# Mutating an antibody Fv against a DUF2190 domain-containing protein

Target sequence: MSVSYEGIGQWAATFACGGVREGQVVKVSANGTVSGCEEGDRFCGMALAVSRDGTACTVALGGMVTAAYSGGTEPAAGWINLAADGNGGVAVVSAGGRSCLAVDVDSAARTVTFVL

Starting Fv: VH: QVQLVQSGAEVKKPGSSVKVSCKASGGSIRDLRISWVRQAPGQGLEWMGWIKVDSETANYAQKFQGRVIITADESSNTAYMELNSLKSEDTAVYYCAKDSFVSDDEYPGRQIRFFDIWGQGTMVTVSS VL: DIVLTQTPLSLPVSLGDQASISCRSSQSLLESYGKGQFHWYLQKPGQSPKLLIYKISERFSGVPDRFSGSGSGTDFTLKISRVEAEDLGVYFCSQKWSPSSRTFGAGTKLELK

Backbone model:
Amino acid sequence: MSVSYEGIGQWAATFACGGVREGQVVKVSANGTVSGCEEGDRFCGMALAVSRDGTACTVALGGMVTAAYSGGTEPAAGWINLAADGNGGVAVVSAGGRSCLAVDVDSAARTVTFVL
Amino acid sequence: QVQLVQSGAEVKKPGSSVKVSCKASGGSIRDLRISWVRQAPGQGLEWMGWIKVDSETANYAQKFQGRVIITADESSNTAYMELNSLKSEDTAVYYCAKDSFVSDDEYPGRQIRFFDIWGQGTMVTVSS
Amino acid sequence: DIVLTQTPLSLPVSLGDQASISCRSSQSLLESYGKGQFHWYLQKPGQSPKLLIYKISERFSGVPDRFSGSGSGTDFTLKISRVEAEDLGVYFCSQKWSPSSRTFGAGTKLELK
């Protein structure tokens, strides 16, 4: 039995964007605008939906999200520091990034669910 | 264009710490990502970690977790690598390198990362 | 961690010879993150390493066309079609497979017979 975190307590807003895909972490790159992240960037949230023409996206800014993770360091449940992995997902970092509460790690799917 | 100049050789006792500096010129360190790599005498290269200066994010190789701290000071245009609890096995030349990238043609935004500019190296000798 | 095994560790040559250096990874590098994160460096005596080949087969600026890289999965090869004196030194393969993991091979010393 898996726990569902979808839709619980999310704050979302719409931003202008380009080249953003659903499920990737994003950063604010200009006024009212988000873009994809480089490896090591502090992300502001995750793209939940992208408009049909790709020029606008709904970004989760708070609440729980599930992201793909990369890295030799496995995320652990509890407080961890996450940054963008440069491939749309997240990675545990040694310093900086975002201090996030990880609530579920699926090692087989290579996903982590955490509070923004 | 960018150049990296490292601090001079150091001799340290076991249990102490060393902090090696890497000063950038020809560009702002804020625009750079710096990796640290070491080479024990007669041995190969061992990656230690990186810092992305503009985001203040650092990541360390698992072997060095808890012993290494990689930082940067924008006002002096200098990156630092501090290695604590030194052992004789830490005797090596320590290099800083500009951690650069090209974009992946198949997945735009994904970075293929390599070291295109290296400092001259800093010999750290750990002996009792 | 991923281990890169280089063969041979020492490669004695005469000038003008063709040289071939192998690098084998302990895991396949076809995963999304690790794809293309494979490079070759050359360290000449008394010098810092220098980038030679990036992204498996792309020659870095100023690298002569006698150098070529190839490979996929677990097996990678660097070839030098005609060895020159300036090519002597130690060759290292490198793979980045995560934001926190990068491995170098032990090196292959290209030296005169």
């Amino acid at each position: 039995m898996s726990v569902s975190y979808e839709g619980i307590g999310q704050w979302a807003a719409t931003f202008a964007c380009g080249g953003v895909r659903e499920g990737q972490v994003v950063k604010v790159s200009a006024n009212g605008t988000v873009s994809g992240c480089e490896e090591g960037d502090r992300f502001c949230g995750m793209a939940l939906a992208v408009s049909r023409d790709g020029t606008a996206c709904t970004v989760a800014l708070g609440g729980m999200v599930t992201a793909a993770y990369s890295g030799g360091t496995e995320p652990a449940a509890g407080w961890i520091n996450l940054a963008a992995d440069g491939n749309g997902g997240v990675a545990v970092v040694s310093a900086g990034g975002r201090s996030c509460l990880a609530v579920d790690v699926d090692s087989a799917a290579r996903t982590v669910t955490f509070v923004l | 264009q960018v150049q990296l100049v490292q601090s001079g050789a150091e001799v340290k006792k076991p249990g102490s710490s060393v902090k090696v500096s890497c000063k950038a010129s020809g560009g702002s360190i804020r625009d750079l990502r710096i990796s640290w790599v070491r080479q024990a005498p007669g041995q190969g290269l061992e990656w230690m970690g990186w810092i992305k200066v503009d985001s203040e994010t650092a990541n360390y190789a698992q072997k060095f977790q808890g012993r290494v701290i990689i930082t940067a000071d924008e006002s002096s245009n200098t990156a630092y690598m501090e290695l604590n609890s030194l052992k004789s096995e830490d005797t090596a030349v320590y290099y800083c390198a500009k951690d650069s990238f090209v974009s992946d043609d198949e997945y735009p935004g994904r970075q293929i990362r390599f070291f295109d500019i290296w400092g001259q190296g800093t010999m750290v000798t750990v002996s009792s | 961690d991923i281990v890169l095994t280089q063969t041979p560790l020492s490669l004695p040559v005469s000038l003008g010879d063709q040289a071939s250096i192998s690098c084998r990874s302990s895991q396949s590098l076809l995963e999304s993150y690790g794809k293309g994160q494979f490079h070759w460096y050359l360290q000449k005596p008394g010098q810092s390493p220098k980038l030679l080949i990036y992204k498996i087969s792309e020659r870095f600026s100023g690298v002569p066309d006698r150098f070529s890289g190839s490979g996929s999965g677990t097996d990678f090869t660097l070839k030098i079609s005609r060895v020159e004196a300036e090519d002597l030194g130690v060759y290292f393969c490198s793979q980045k497979w995560s934001p926190s993991s990068r491995t170098f091979g032990a090196g292959t010393k290209l030296e005169l017979k």

The site is mostly loops: the acidic stretch Glu38–Asp41, Ser70–Gly72, Asp85–Gly88 and Val93–Gly97. Antibody residues are marked HC (heavy chain) or LC (light chain), and unmarked residues are the target's. Numbering is sequential along each chain.

All structures here are predicted, and all outcomes are computed from their interfaces, not measured. Each variant is compared with the parent, the best design so far.

## LC Trp97 to Gly, LC Ser98 to Asp

In CDR-L3, LC Trp97 has no stable target contact, while LC Ser98 lies against Gly71 and hydrogen-bonds to the Gly72 backbone.

Predicted affinity increases, and this variant becomes the parent. LC Asp98 keeps only the Gly71 contact, but HC Arg110 gains a hydrogen bond to Asn87. Removing the bulky tryptophan may let the loops settle differently, though neither mutation is tested alone.

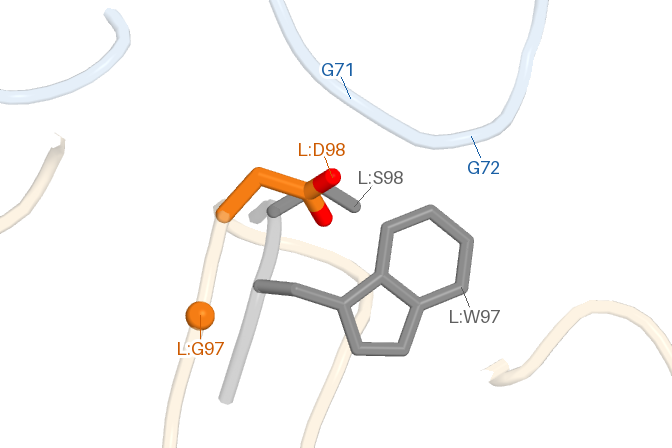
LC Ser98 to Asp and LC Trp97 to Gly near Gly71 and Gly72, with old side chains gray, new ones orange and target residues blue. Dashes in these pictures mark polar contacts in a single prediction; the text goes by what most predictions agree on, which may be fewer bonds.

## HC Tyr107 to Gln, HC Gln111 to Tyr, LC Ser32 to Asn, LC Asp98 to Phe

HC Gln111 hydrogen-bonds to Glu38, and LC Asp98 touches Gly71. The other two residues have no persistent contact in this parent.

Predicted affinity decreases, so the parent stays. HC Tyr111 meets Glu38 without the hydrogen bond, LC Phe98 rests on Ser70, and bonds to Asn87, Ser70 and Gly72 disappear elsewhere. The rings may fit these polar loops poorly.

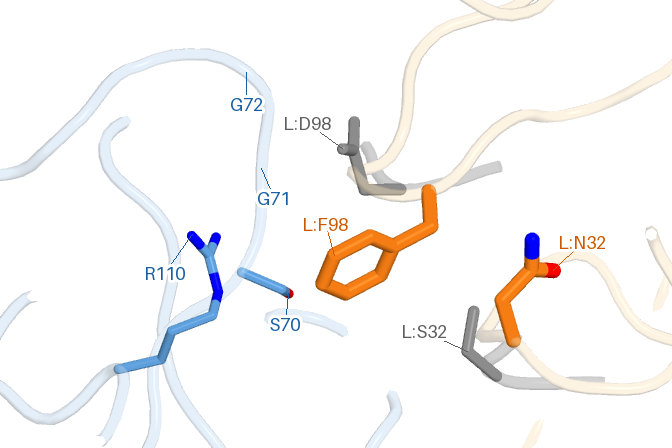
LC Asp98 to Phe and LC Ser32 to Asn, with the target's Ser70, Gly71, Gly72 and Arg110.

## HC Arg33 to Ile, HC Lys52 to Tyr, LC Tyr33 to Phe, LC Lys96 to Glu

HC Arg33 and LC Lys96 form salt bridges with Glu39, and HC Lys52 forms one with Asp41. LC Tyr33 hydrogen-bonds to Ser70.

Predicted affinity decreases sharply, and the variant is dropped. No reliable binding pose emerges. Stripping positive charge from opposite the acidic loop, while adding a carboxylate, is the likely cause.

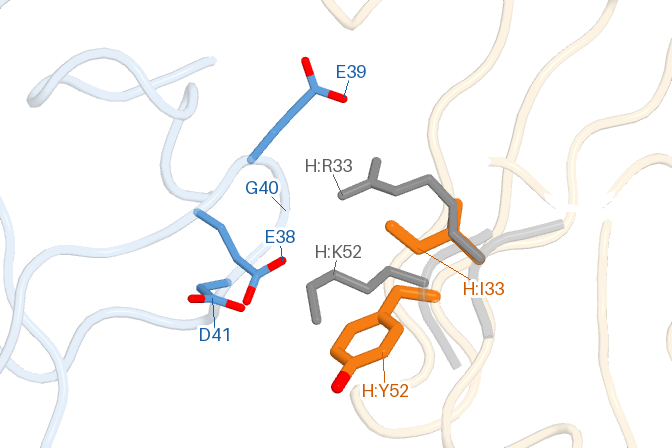
HC Lys52 to Tyr and HC Arg33 to Ile, overlaid on the parent's pose beside Glu38–Asp41.

## HC Arg33 to Lys

This CDR-H1 arginine binds both the carboxylate and the backbone of Glu39.

The variant becomes the parent, as predicted affinity increases. HC Lys33 gives up the backbone bond but keeps the salt bridge and lies against Glu39, and HC Thr57 gains a bond to the Gly97 backbone. The slimmer cation probably fits better.

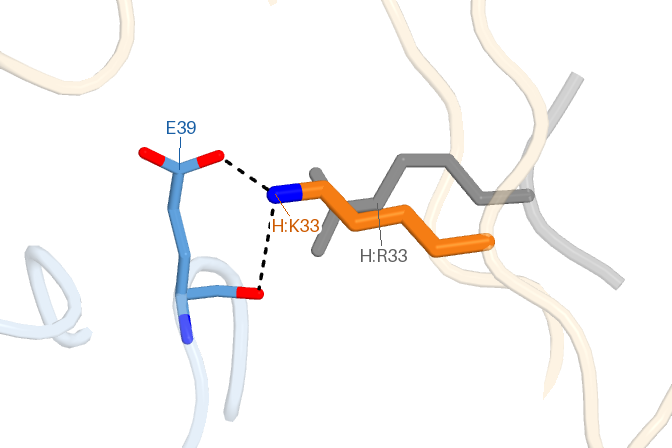
HC Arg33 to Lys beside Glu39.

## HC Lys33 to Arg, HC Thr57 to Asn, LC Pro99 to Tyr, LC Ser100 to His

HC Lys33 pairs with Glu39, and HC Thr57 contacts Gly40, Val93 and Gly97. LC Pro99 nestles among Glu39, Asp85 and Ala91, while LC Ser100 grazes Gly71 and Gly72.

Predicted affinity decreases steeply, and the parent is kept. HC Asn57 retains only Gly40, LC Tyr99 reaches toward Gly40 and Val93, and LC His100 is out of contact. Restoring arginine presumably costs something, and tyrosine may crowd the proline's niche.

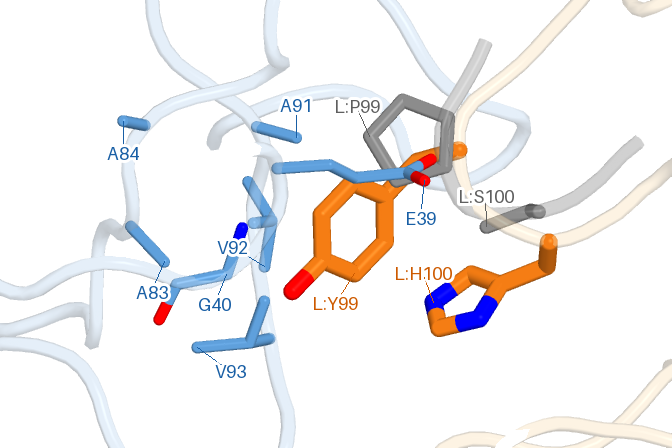
LC Pro99 to Tyr and LC Ser100 to His, with Glu39, Gly40, Ala91 and Val93.

## HC Arg113 to Tyr

HC Arg113, in CDR-H3, rests against Glu39.

Predicted affinity is essentially unchanged, so the parent stands. The tyrosine adds a bond to the Glu39 backbone, but HC Gln111 loses its own, so the changes may cancel.

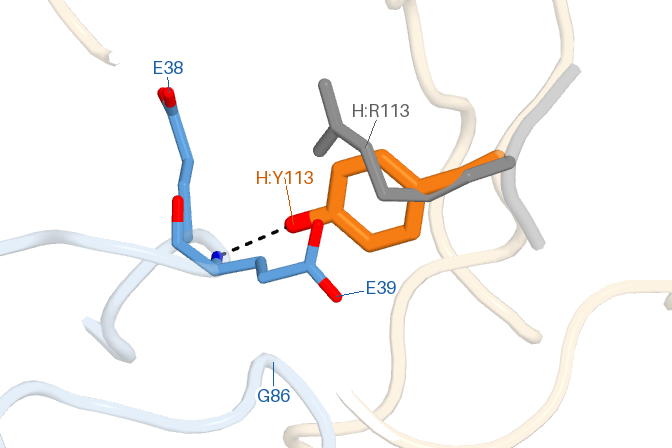
HC Arg113 to Tyr near Glu38, Glu39 and Gly86.

## HC Ser55 to Thr

In CDR-H2, HC Ser55 hydrogen-bonds to Asp41 and, through its backbone, to Arg42.

Predicted affinity holds level, and the mutation is not kept. Threonine bonds to the Gly40 backbone instead and leans on Asp41, apparently an even trade.

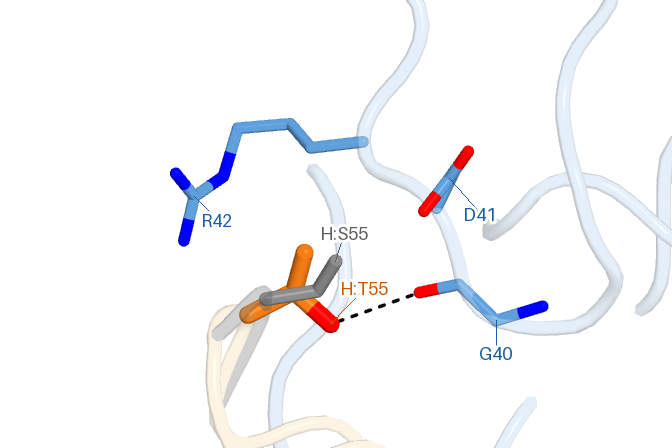
HC Ser55 to Thr beside Gly40, Asp41 and Arg42.

## HC Trp50 to Asn, HC Lys52 to Asn, HC Phe101 to Tyr, HC Gly109 to Tyr

HC Trp50 covers Glu39 and Gly40, and HC Lys52 forms salt bridges with Glu38 and Asp41. HC Phe101 touches Glu38, and HC Gly109 skims the Asn87 loop.

Here predicted affinity decreases, leaving the parent in place. HC Tyr101 bonds to Glu38 and HC Tyr109 meets Arg21 and Asn87, but HC Asn50 hardly reaches Glu39 and HC Asn52 cannot form salt bridges. The lost ring and charge probably outweigh the gains.

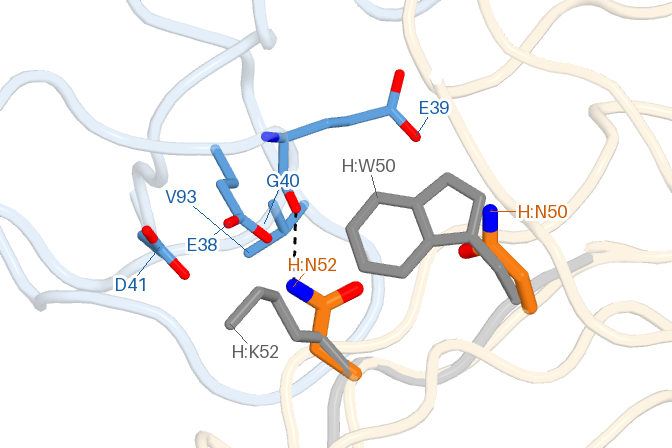
HC Lys52 to Asn and HC Trp50 to Asn, with Glu38–Asp41 and Val93.

## HC Ser55 to Thr, HC Phe101 to Tyr

HC Ser55 bonds to Asp41 and Arg42, and HC Phe101 lies against Glu38.

Predicted affinity barely moves, and the parent remains. HC Thr55 again turns to Gly40, and HC Tyr101 hydrogen-bonds to Glu38. That extra bond may merely replace one with water.

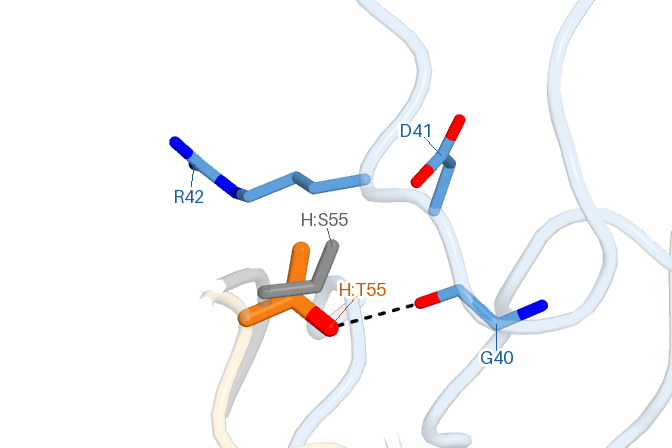
HC Ser55 to Thr, with Gly40, Asp41 and Arg42.

## HC Arg113 to Asp

The parent's arginine touches Glu39 without a salt bridge.

There is little change in predicted affinity, and the parent is retained. HC Asp113 puts like charge near Glu39, while HC Gln111 gains contact with Glu39 and Gly86. Since tyrosine is also tolerated, charge here seems to matter little.

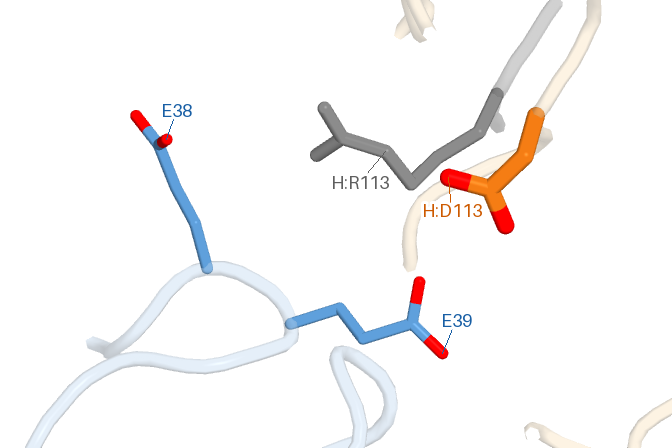
HC Arg113 to Asp beside Glu38 and Glu39.

## HC Glu56 to Gly, HC Arg113 to Tyr

HC Glu56 only brushes Arg42 and Ala95–Gly97, and HC Arg113 contacts Glu39.

Predicted affinity stays about the same, so neither mutation is adopted. HC Tyr113 again bonds to the Glu39 backbone. HC Gly56 remains peripheral, suggesting that the glutamate contributes little.

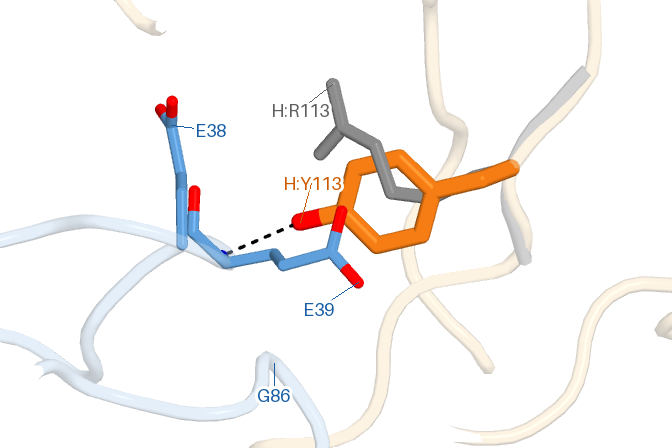
HC Arg113 to Tyr, with Glu38, Glu39 and Gly86.

## HC Ser55 to Thr, HC Phe101 to Tyr, HC Gln111 to Asn, LC Arg102 to Lys

HC Ser55 bonds to Asp41 and Arg42, and HC Phe101 touches Glu38. HC Gln111 contacts Glu38 and the backbones of Glu39 and Gly86. LC Arg102 forms a salt bridge with Glu39.

Predicted affinity increases, making this the new parent. HC Asn111 keeps those contacts and sits against Gly86, while HC Gly109 gains backbone bonds to Asn87 and Gly88. LC Lys102 leaves Glu39, and HC Arg113 gains a salt bridge there. The first two mutations are neutral as a pair, so the gain probably involves one or both of the others, perhaps by seating CDR-H3 closer.

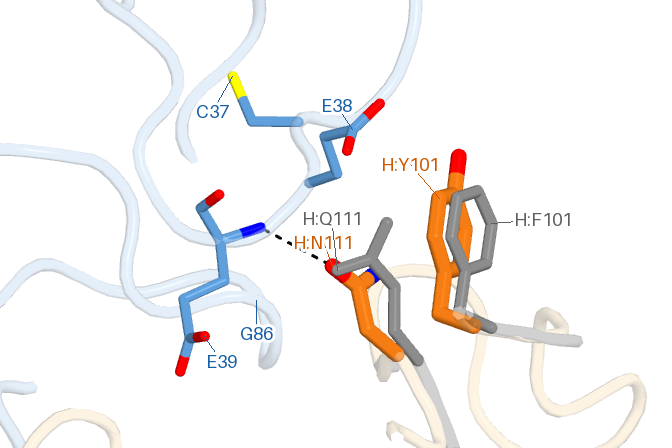
HC Gln111 to Asn and HC Phe101 to Tyr, with Cys37, Glu38, Glu39 and Gly86.

## HC Glu56 to Lys, HC Tyr107 to Leu, HC Asn111 to Leu, LC Tyr33 to Ser

HC Glu56 is peripheral, HC Tyr107 rests on Asn87, and HC Asn111 links Glu39 and Gly86. LC Tyr33 bonds to Glu39 and Asp85 and covers Ser70 and Asn87.

A large decrease in predicted affinity follows, and the parent stays. HC Leu107 shifts to Arg21, HC Leu111 loses the Glu39 bond, and LC Ser33 scarcely reaches Asn87. The backbone bonds of HC Gly109 also vanish, suggesting a loosened hold on the Asn87 loop.

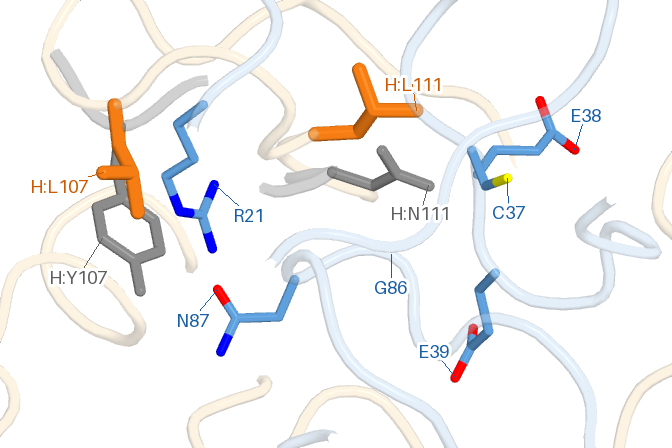
HC Asn111 to Leu and HC Tyr107 to Leu, with Arg21, Glu38, Glu39, Gly86 and Asn87.

## HC Ala58 to Gly, HC Asn59 to Arg, HC Gly109 to Leu, LC Pro99 to Leu

HC Ala58 pairs backbone to backbone with Ser94 and Ala95, as HC Gly109 does with Asn87 and Gly88. HC Asn59 bonds to Ser94, and LC Pro99 fills its niche by Ala91.

Predicted affinity decreases greatly, and the variant is discarded. HC Gly58 preserves its pairing, but HC Leu109 does not, and both HC Arg59 and LC Leu99 end up near Gly71. Larger side chains probably prevent close approach.

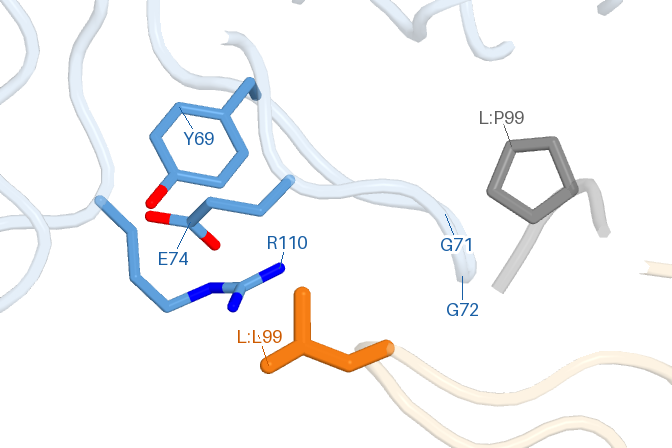
LC Pro99 to Leu, with the parent overlaid on the new pose near Tyr69, Gly71, Gly72 and Glu74.

## HC Lys33 to Ala, HC Thr57 to Ser, HC Asn59 to His, HC Arg110 to Met

HC Lys33 pairs with Glu39, HC Thr57 touches Val93 and Gly97, HC Asn59 bonds to Ser94, and HC Arg110 bonds to Asn87.

The parent is kept, because predicted affinity decreases markedly. HC Ala33 loses contact, HC Ser57 trades Val93 for Gly40, and HC His59 and HC Met110 touch the target without hydrogen bonds. Losing several polar anchors together is the likely reason.

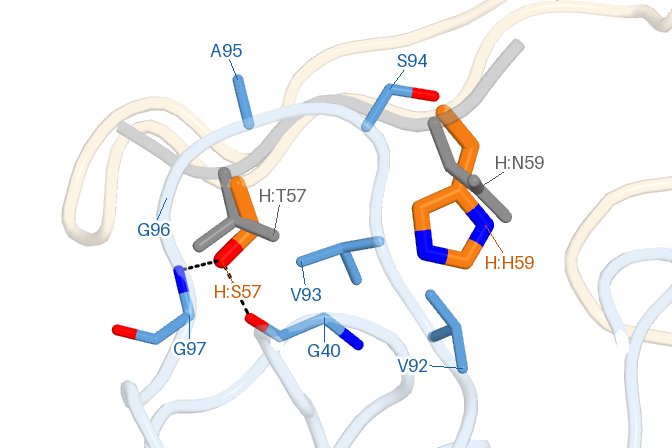
HC Thr57 to Ser and HC Asn59 to His, with Gly40 and Val92–Gly97.

## HC Trp50 to Phe, HC Arg110 to Gln

HC Trp50 covers Glu39 and Gly40 and hydrogen-bonds to Glu39. HC Arg110 bonds to Asn87.

Predicted affinity decreases, and the parent stands. HC Phe50 keeps the packing but has no indole NH to offer Glu39, while HC Gln110 bonds to the Asn87 backbone. Either change could explain the drop.

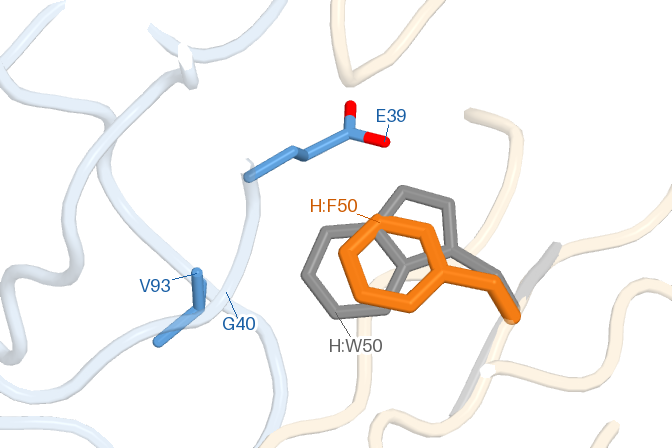
HC Trp50 to Phe beside Glu39, Gly40 and Val93.

## The best design and what the target favors

Final Fv: VH: QVQLVQSGAEVKKPGSSVKVSCKASGGSIRDLKISWVRQAPGQGLEWMGWIKVDTETANYAQKFQGRVIITADESSNTAYMELNSLKSEDTAVYYCAKDSYVSDDEYPGRNIRFFDIWGQGTMVTVSS VL: DIVLTQTPLSLPVSLGDQASISCRSSQSLLESYGKGQFHWYLQKPGQSPKLLIYKISERFSGVPDRFSGSGSGTDFTLKISRVEAEDLGVYFCSQKGDPSSKTFGAGTKLELK

It carries HC Lys33, Thr55, Tyr101 and Asn111, with LC Gly97, Asp98 and Lys102. Its interface is confidently modelled, and its predicted affinity is far above that of the starting Fv.

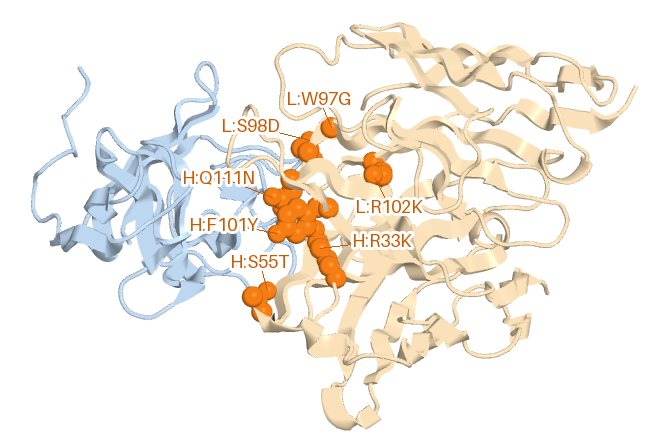
The final complex, with the target pale blue, the binder pale orange and the mutated side chains as orange spheres.

The predictions favor cations and hydrogen-bond donors around the acidic loop. HC Lys33, LC Lys96, HC Trp50 and LC Tyr33 converge on Glu39, and HC Lys52 pairs with Asp41. Lysine over arginine at HC 33 is the only gain isolated to one mutation.

Next to this loop, they favor compact residues: HC Thr57 and HC Asn59 along Val93–Gly97, HC Gly109 and HC Asn111 against Gly86–Gly88, and LC Pro99 by Ala91. HC positions 55, 56, 101 and 113 tolerate the changes tested singly or in pairs.

Avoid removing the charges at HC 33, HC 52 and LC 96, replacing hydrogen-bonding side chains with nonpolar ones, or adding bulk where backbones meet. These cautions rest on combined mutations, so each position's share remains uncertain.